# Minibinder variants against a Halomonas phasin family protein

The target was a phasin family protein from Halomonas.

Target sequence: MSQTTSPNVNASFERLVAAPYRSYADLVLEYCQKLSAAQNDAIRAGTDLGMAQARTWLEARDIESFQLVVESQQKTSQDVSERFKGDADRIVALSREYAQKGQQLVQKNLKSLTANAS

Starting binder: DDDRRKIRRLRRLTEENLRNQDDLAEEVLNVAFQKIKQLPYDASDDGGGGDDDADATGAIAAATIAALARLASFYLFIMSFWKKPLKIALKILE

Here is the predicted structure of the unmutated complex.
Amino acid sequence: MSQTTSPNVNASFERLVAAPYRSYADLVLEYCQKLSAAQNDAIRAGTDLGMAQARTWLEARDIESFQLVVESQQKTSQDVSERFKGDADRIVALSREYAQKGQQLVQKNLKSLTANAS
Amino acid sequence: DDDRRKIRRLRRLTEENLRNQDDLAEEVLNVAFQKIKQLPYDASDDGGGGDDDADATGAIAAATIAALARLASFYLFIMSFWKKPLKIALKILE
Repeated sequence: MSQTTSPNVNASFERLVAAPYRSYADLVLEYCQKLSAAQNDAIRAGTDLGMAQARTWLEARDIESFQLVVESQQKTSQDVSERFKGDADRIVALSREYAQKGQQLVQKNLKSLTANAS
Repeated sequence: DDDRRKIRRLRRLTEENLRNQDDLAEEVLNVAFQKIKQLPYDASDDGGGGDDDADATGAIAAATIAALARLASFYLFIMSFWKKPLKIALKILE
């Protein structure tokens, strides 16, 4: 029972099932790659800010240097908040872009099916 | 005198920093929540969803929510990591 499948059945399977699924898989892969990159960039930025703040605590020895630590903590908190806003915007923009691309892919595949059915 | 004035000023600055830090932490949470509200959800609720190859919109929304939650949690941890040391320092300055 090792007979090969008919060329016509294989061609129909490729056109109606395999090709649409490959297009979908490509889109998912691209989104995952870009989302992963955005998250990695955000984690690195947050880590850098946290470590810079930690270093200022190592220099606190007296009232004057501790005042500098408090001032540095305020700036770090502001920088973290601003960075998060940017990262959130970037991640939402990716979501919108790929949701839109997904909708366009569905429309393209439906048009292909309708054209073949007529 | 002069030293006491320096200590009182440092106390005020530290208290202000702690209050401002709480405000900024709340802002991060609010931004994350507002961005989640803006996400494109599957708006189809007519019961015709059984043939919906565009369920990628729902999956993308879920992945985005997870990413936003992870980053908000991480950034809030960084912002609040030093909160207890500052409170202890404030207590010493009294």

All structures and binding outcomes below were predicted from modelled interfaces, not measured.

## Leu24Gly and Phe74Trp

What Leu24Gly and Phe74Trp did to predicted binding was weaken it relative to the starting parent. Binder Leu24 had rested against target Ser77 and Gln78, whereas glycine only grazed Ser81. Trp74 hydrogen-bonded to the target's Ile43 backbone and traded Gly46 for Thr47. Glycine removes packing surface and destabilizes helices, a plausible cost, though neither mutation was isolated.

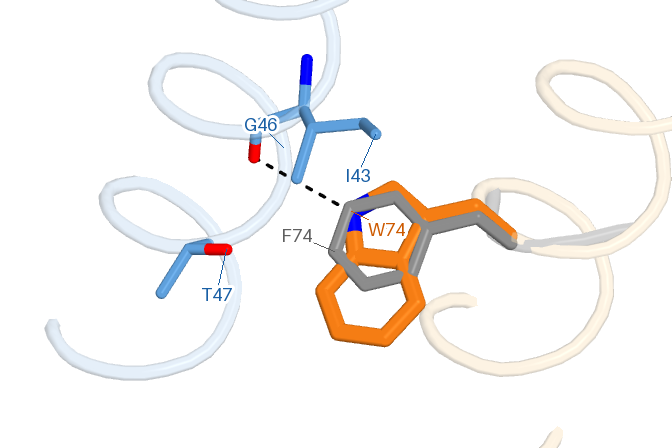
Phe74Trp beside target Ile43, Gly46 and Thr47, with the old side chain gray, the new one orange and target residues blue. Each close-up shows one of several predicted models, with close polar atoms joined by dashes; some don't hold up in repeat predictions, and the text doesn't count them.

## Glu27Phe and Ala54Glu

Binding-wise, the Glu27Phe and Ala54Glu variant was predicted to be essentially unchanged, and the parent stayed. Binder position 27 exchanged a salt bridge with target Lys85 for contact with Ser81, suggesting that the bridge was replaceable. Position 54 had no steady target contact before or after.

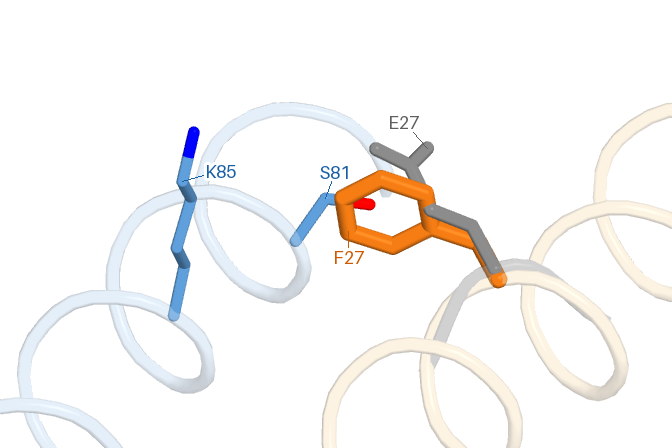
Glu27Phe with target Ser81 and Lys85.

## Leu13Ala, Asn20Glu, Ile60Leu and Phe74Asn

With Leu13Ala, Asn20Glu, Ile60Leu and Phe74Asn in place, computed binding was much weaker than the parent's. Binder Ala13 lost target Gln67 and scarcely reached Val70, Leu60 lost target Tyr98, and Asn74 lost target Gly46. A new hydrogen bond from Glu20 to target Gln74 apparently could not offset the reduced nonpolar packing.

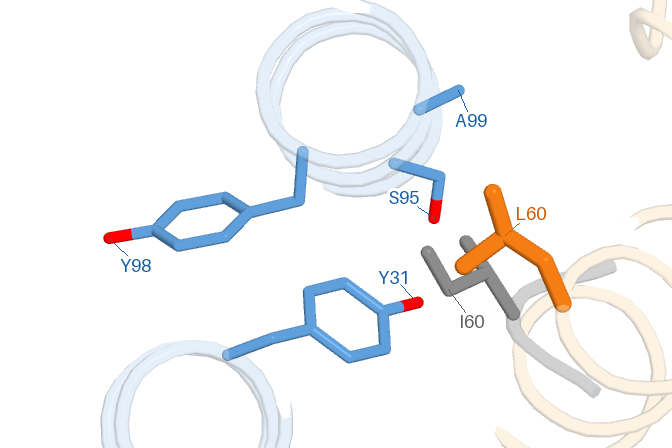
Ile60Leu among target Tyr31, Ser95, Tyr98 and Ala99.

## Val31Trp and Thr57Lys

Grafting Val31Trp and Thr57Lys onto the parent left its modelled grip about the same, and neither was kept. Binder Trp31 retained target Phe84 and Lys85, adding hydrogen bonds to Asp89 and the Lys85 backbone; position 57 remained peripheral. Losses elsewhere, including binder Thr64's hydrogen bond to target Tyr31, may have cancelled the gains.

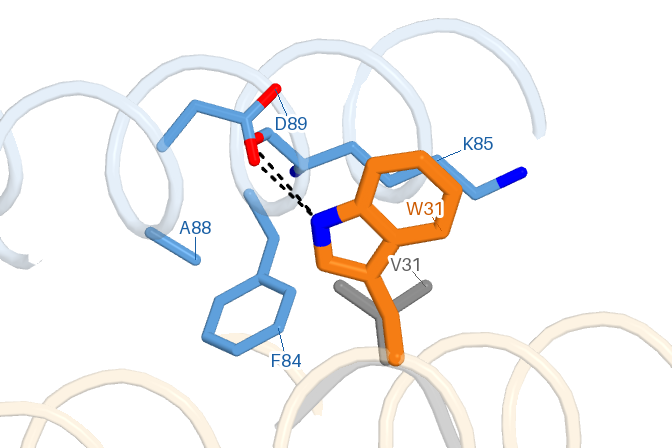
Val31Trp near target Phe84, Lys85, Ala88 and Asp89.

## Asn17Asp, Lys35Ile, Asp53Glu and Phe74Leu

Given Asn17Asp, Lys35Ile, Asp53Glu and Phe74Leu, predicted binding dropped sharply. Binder Asp17, lacking asparagine's amide donor, lost the hydrogen bonds to target Gln74 and the Val70 backbone. Ile35 forfeited the salt bridge to target Asp89, and Leu74 lost target Gly46. Any of these could have contributed, whereas position 53 had hardly met the target.

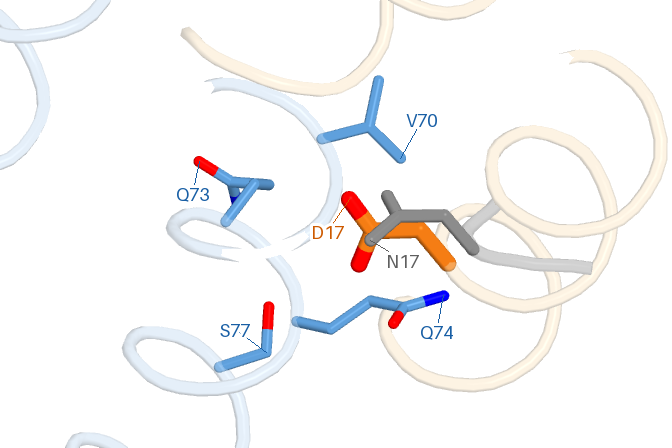
Asn17Asp with target Val70, Gln73, Gln74 and Ser77.

## Leu10Gln, Ile60His, Leu86Met and Ala89Phe

The predicted effect of Leu10Gln, Ile60His, Leu86Met and Ala89Phe was to weaken binding. Binder Gln10 hydrogen-bonded to the target's Gln67 backbone but left Phe66, and His60 lost target Ala99. Met86 added target Val70, while Phe89 kept alanine's partner, Phe66. Placing polar side chains on largely hydrophobic patches was a possible cause.

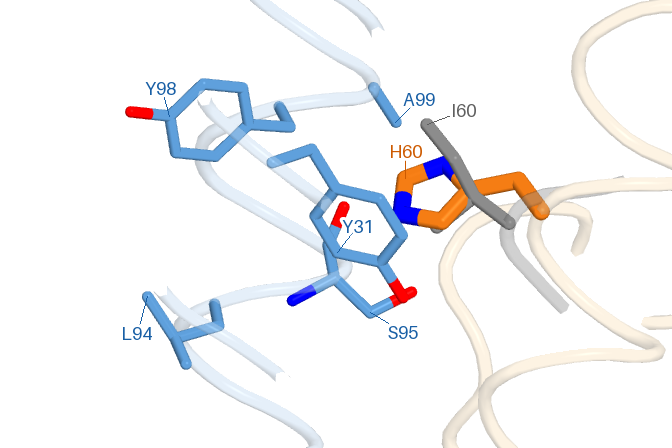
Ile60His among target Tyr31, Ser95, Tyr98 and Ala99.

## Ala32Asn and Leu68Tyr

The Ala32Asn and Leu68Tyr variant was severely impaired in modelled binding. Binder Ala32 had sat against target Phe84, which asparagine only brushed. Tyr68 still met target Ala88, as leucine had. These modest contact changes did not explain so large a drop; perhaps both polar, bulkier replacements fitted poorly between the helices.

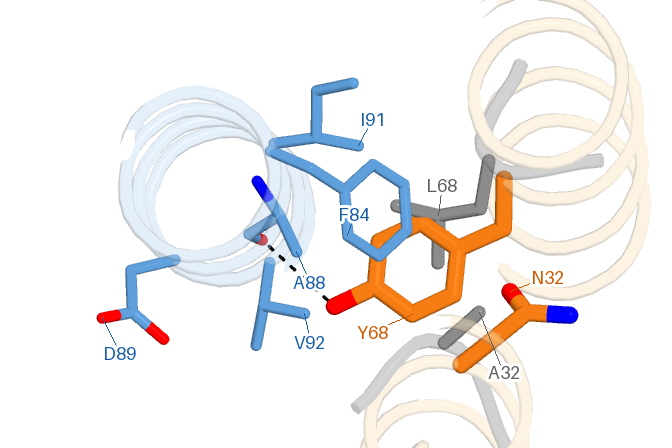
Leu68Tyr and Ala32Asn near target Phe84, Ala88, Ile91 and Val92.

## Lys6Pro and Phe74Gln

With Lys6Pro and Phe74Gln in place, binding was predicted to be weaker than the parent's. Proline removed the salt bridge to target Glu64 and may have disturbed the binder's first helix. Gln74 hydrogen-bonded to target Thr47 and the Ile43 backbone but no longer covered Gly46.

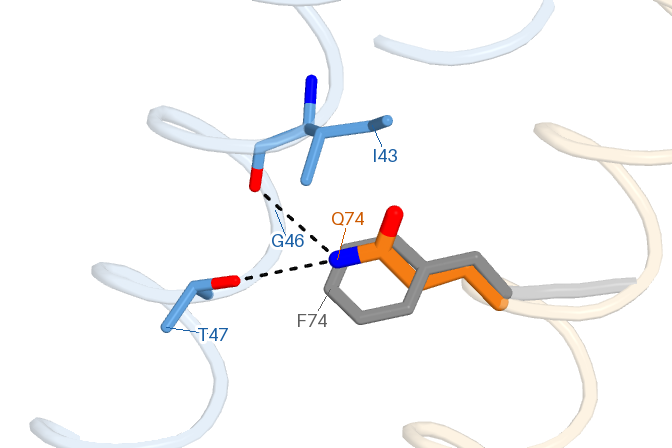
Phe74Gln beside target Ile43, Gly46 and Thr47.

## Leu71Ile and Pro85Asp

Grafting Leu71Ile and Pro85Asp onto the parent improved its computed grip, and this variant became the parent. Binder Ile71 kept target Ala42 and Phe84 and also reached Gln39. Asp85 lay against target Trp57, as proline had. Isoleucine's branching may have fitted better, or removing proline may have steadied the binder's third helix.

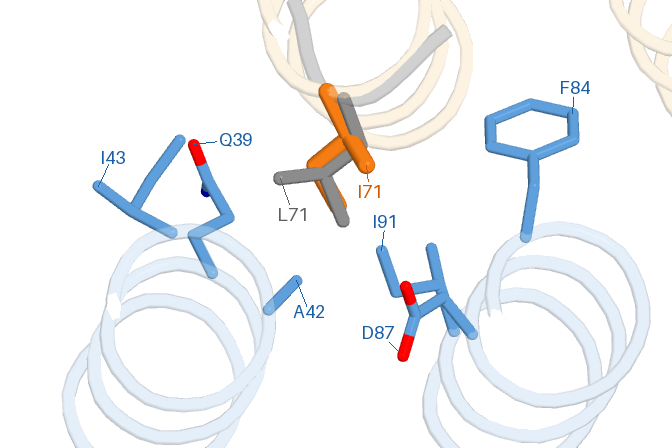
Leu71Ile among target Gln39, Ala42, Phe84 and Ile91.

## Leu13Phe, Asn20Thr, Phe74Tyr and Leu86Val

Given Leu13Phe, Asn20Thr, Phe74Tyr and Leu86Val, predicted binding fell below the new parent's. Binder Phe13 added target Gln67 and Glu71, and Thr20 kept target Gln74. Tyr74 retained phenylalanine's contacts and hydrogen-bonded to target Thr47. Val86 exchanged target Val70 and Gln73 for Trp57. Elsewhere, binder Lys6 and Ile7 left target Ile63, but the contacts revealed no clear cause.

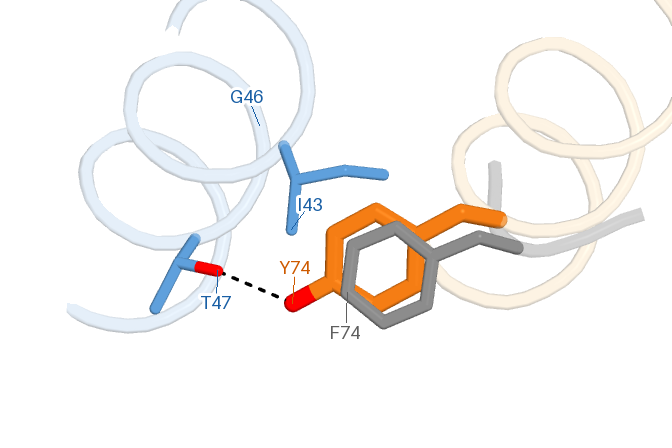
Phe74Tyr beside target Ile43, Gly46 and Thr47.

## Arg70Ala and Ile71Pro

What Arg70Ala and Ile71Pro did to modelled binding was weaken it. Binder Ala70 touched target Gln39 without arginine's hydrogen bond. Pro71 kept target Ala42 but lost Gln39 and Phe84, and a mid-helix proline probably also strained the backbone.

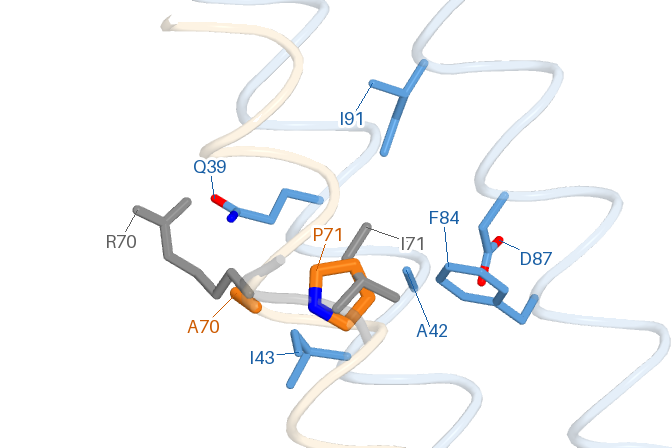
Ile71Pro and Arg70Ala near target Gln39, Ala42 and Phe84.

## Asp42Glu, Thr57Val, Trp82Phe and Ala89Leu

Binding-wise, the Asp42Glu, Thr57Val, Trp82Phe and Ala89Leu variant was predicted to be improved, and it became the parent. Binder Val57 newly met target Ala99. Phe82 kept most of tryptophan's partners, losing target Val80 but gaining a backbone hydrogen bond with Gln73. Leu89 offered more nonpolar surface to target Trp57 and Phe66, while binder loop position 42 remained unengaged. Better hydrophobic fit was plausible, but no single mutation could be credited.

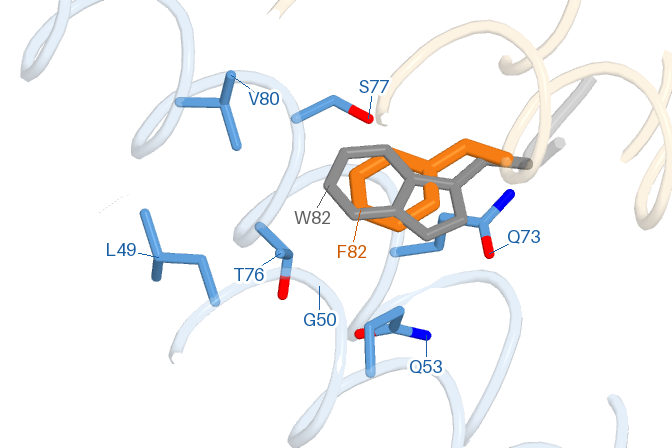
Trp82Phe among target Gly50, Gln53, Gln73, Thr76, Ser77 and Val80.

## Glu27Asp and Ala56Leu

With Glu27Asp and Ala56Leu in place, computed binding roughly matched that of the parent, which was retained. The shorter binder Asp27 lost the salt bridge to target Lys85 but also escaped the like charge of Glu82. Leu56 settled against target Tyr24 and Gly102, while binder Pro40 and Val57 left target Ala99. These changes apparently balanced.

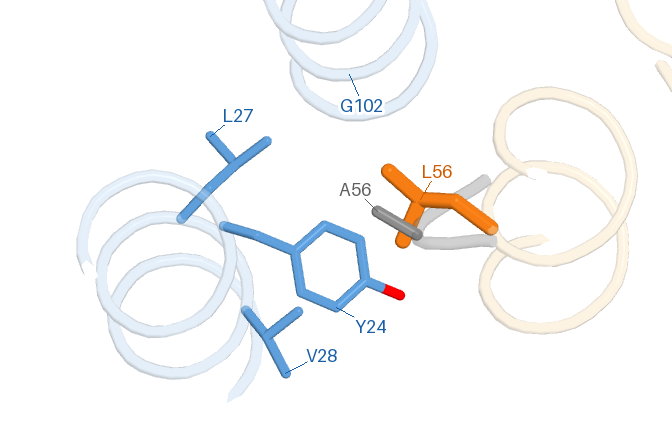
Ala56Leu near target Tyr24, Leu27, Val28 and Gly102.

## Ala32Lys, Thr64Met, Tyr75Ser and Phe82Leu

Adding Ala32Lys, Thr64Met, Tyr75Ser and Phe82Leu to the parent greatly loosened its predicted grip and shifted the binder. Its Tyr75 had spanned target Ala42, Gly46, Val80, Arg83 and Phe84, hydrogen-bonding to Asp87 and the Ala42 backbone; serine merely skimmed Val80. Met64 lost the hydrogen bond to target Tyr31, Leu82 met only target Trp57, and Lys32 still touched target Phe84. Losing both aromatic rings probably contributed.

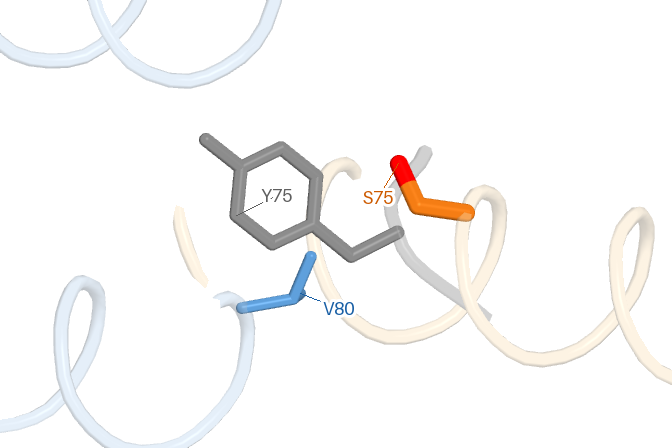
Tyr75Ser near target Val80, with the old binder overlaid on the new pose.

## Arg9Gln, Gln21Asn, Leu39Val and Ala72Leu

Given Arg9Gln, Gln21Asn, Leu39Val and Ala72Leu, modelled binding stayed about level, and none was kept. Binder Asn21 preserved the hydrogen bond to target Ser77, and Leu72 stayed on target Phe84. Gln9 remained marginal, while loop residue Val39 drew back from target Val92. The largely conserved contacts were consistent with the result.

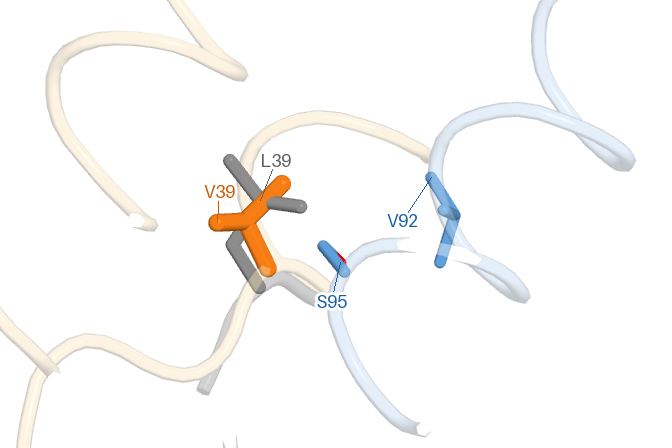
Leu39Val with target Val92 and Ser95.

## Lys35Arg and Ala67Leu

Lys35Arg and Ala67Leu were predicted to leave binding much as it was, and the parent stayed. Binder Arg35 kept the salt bridge to target Asp89 but lost Val92 and approached the positively charged Lys85. Leu67 reached beyond target Leu35 to Gln39 and Ile91, while binder Arg70 and Ile71 lost their packing against Gln39, suggesting that contact was merely redistributed.

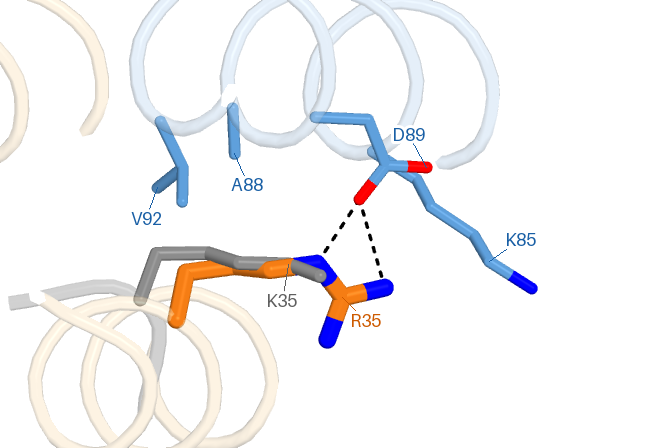
Lys35Arg near target Lys85, Ala88, Asp89 and Val92.

## The resulting design

The best design by predicted binding carried Asp42Glu, Thr57Val, Leu71Ile, Trp82Phe, Pro85Asp and Ala89Leu.

Final binder: DDDRRKIRRLRRLTEENLRNQDDLAEEVLNVAFQKIKQLPYEASDDGGGGDDDADAVGAIAAATIAALARIASFYLFIMSFFKKDLKILLKILE

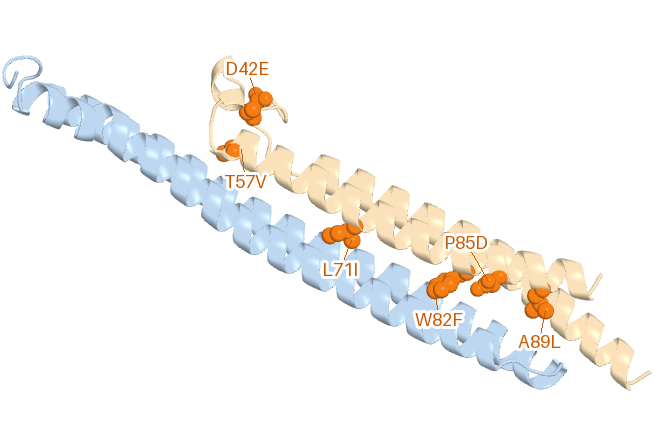
The final complex, with the target pale blue, the binder pale orange and side chains differing from the start as orange spheres.

## What this target wants from a binder

The predictions favored a long, mostly hydrophobic face formed by the binder's first and third helices. Because mutations always came in groups, individual preferences remained inferences.

Around target Phe84, they favored a small Ala32, a branched Ile71 and a Tyr75 that both packed and hydrogen-bonded. Further out, they favored nonpolar binder Leu10, Leu13, Leu24, Val57, Ile60, Leu68, Leu86 and Leu89, with aromatic rings at 74 and 82. Every variant replacing Phe74 fared worse. The favored polar residues were binder Asn17, hydrogen bond donors at 64 and 70, and positive charges at 6 and 35 facing target Glu64 and Asp89.

Binder positions 27, 31, 56, 67 and 72 accepted larger side chains without predicted gain. The predictions argued against introducing glycine or proline into the contacting helices, shrinking the aromatic anchors to nonaromatic residues, or trading hydrophobic packing for extra hydrogen bonds.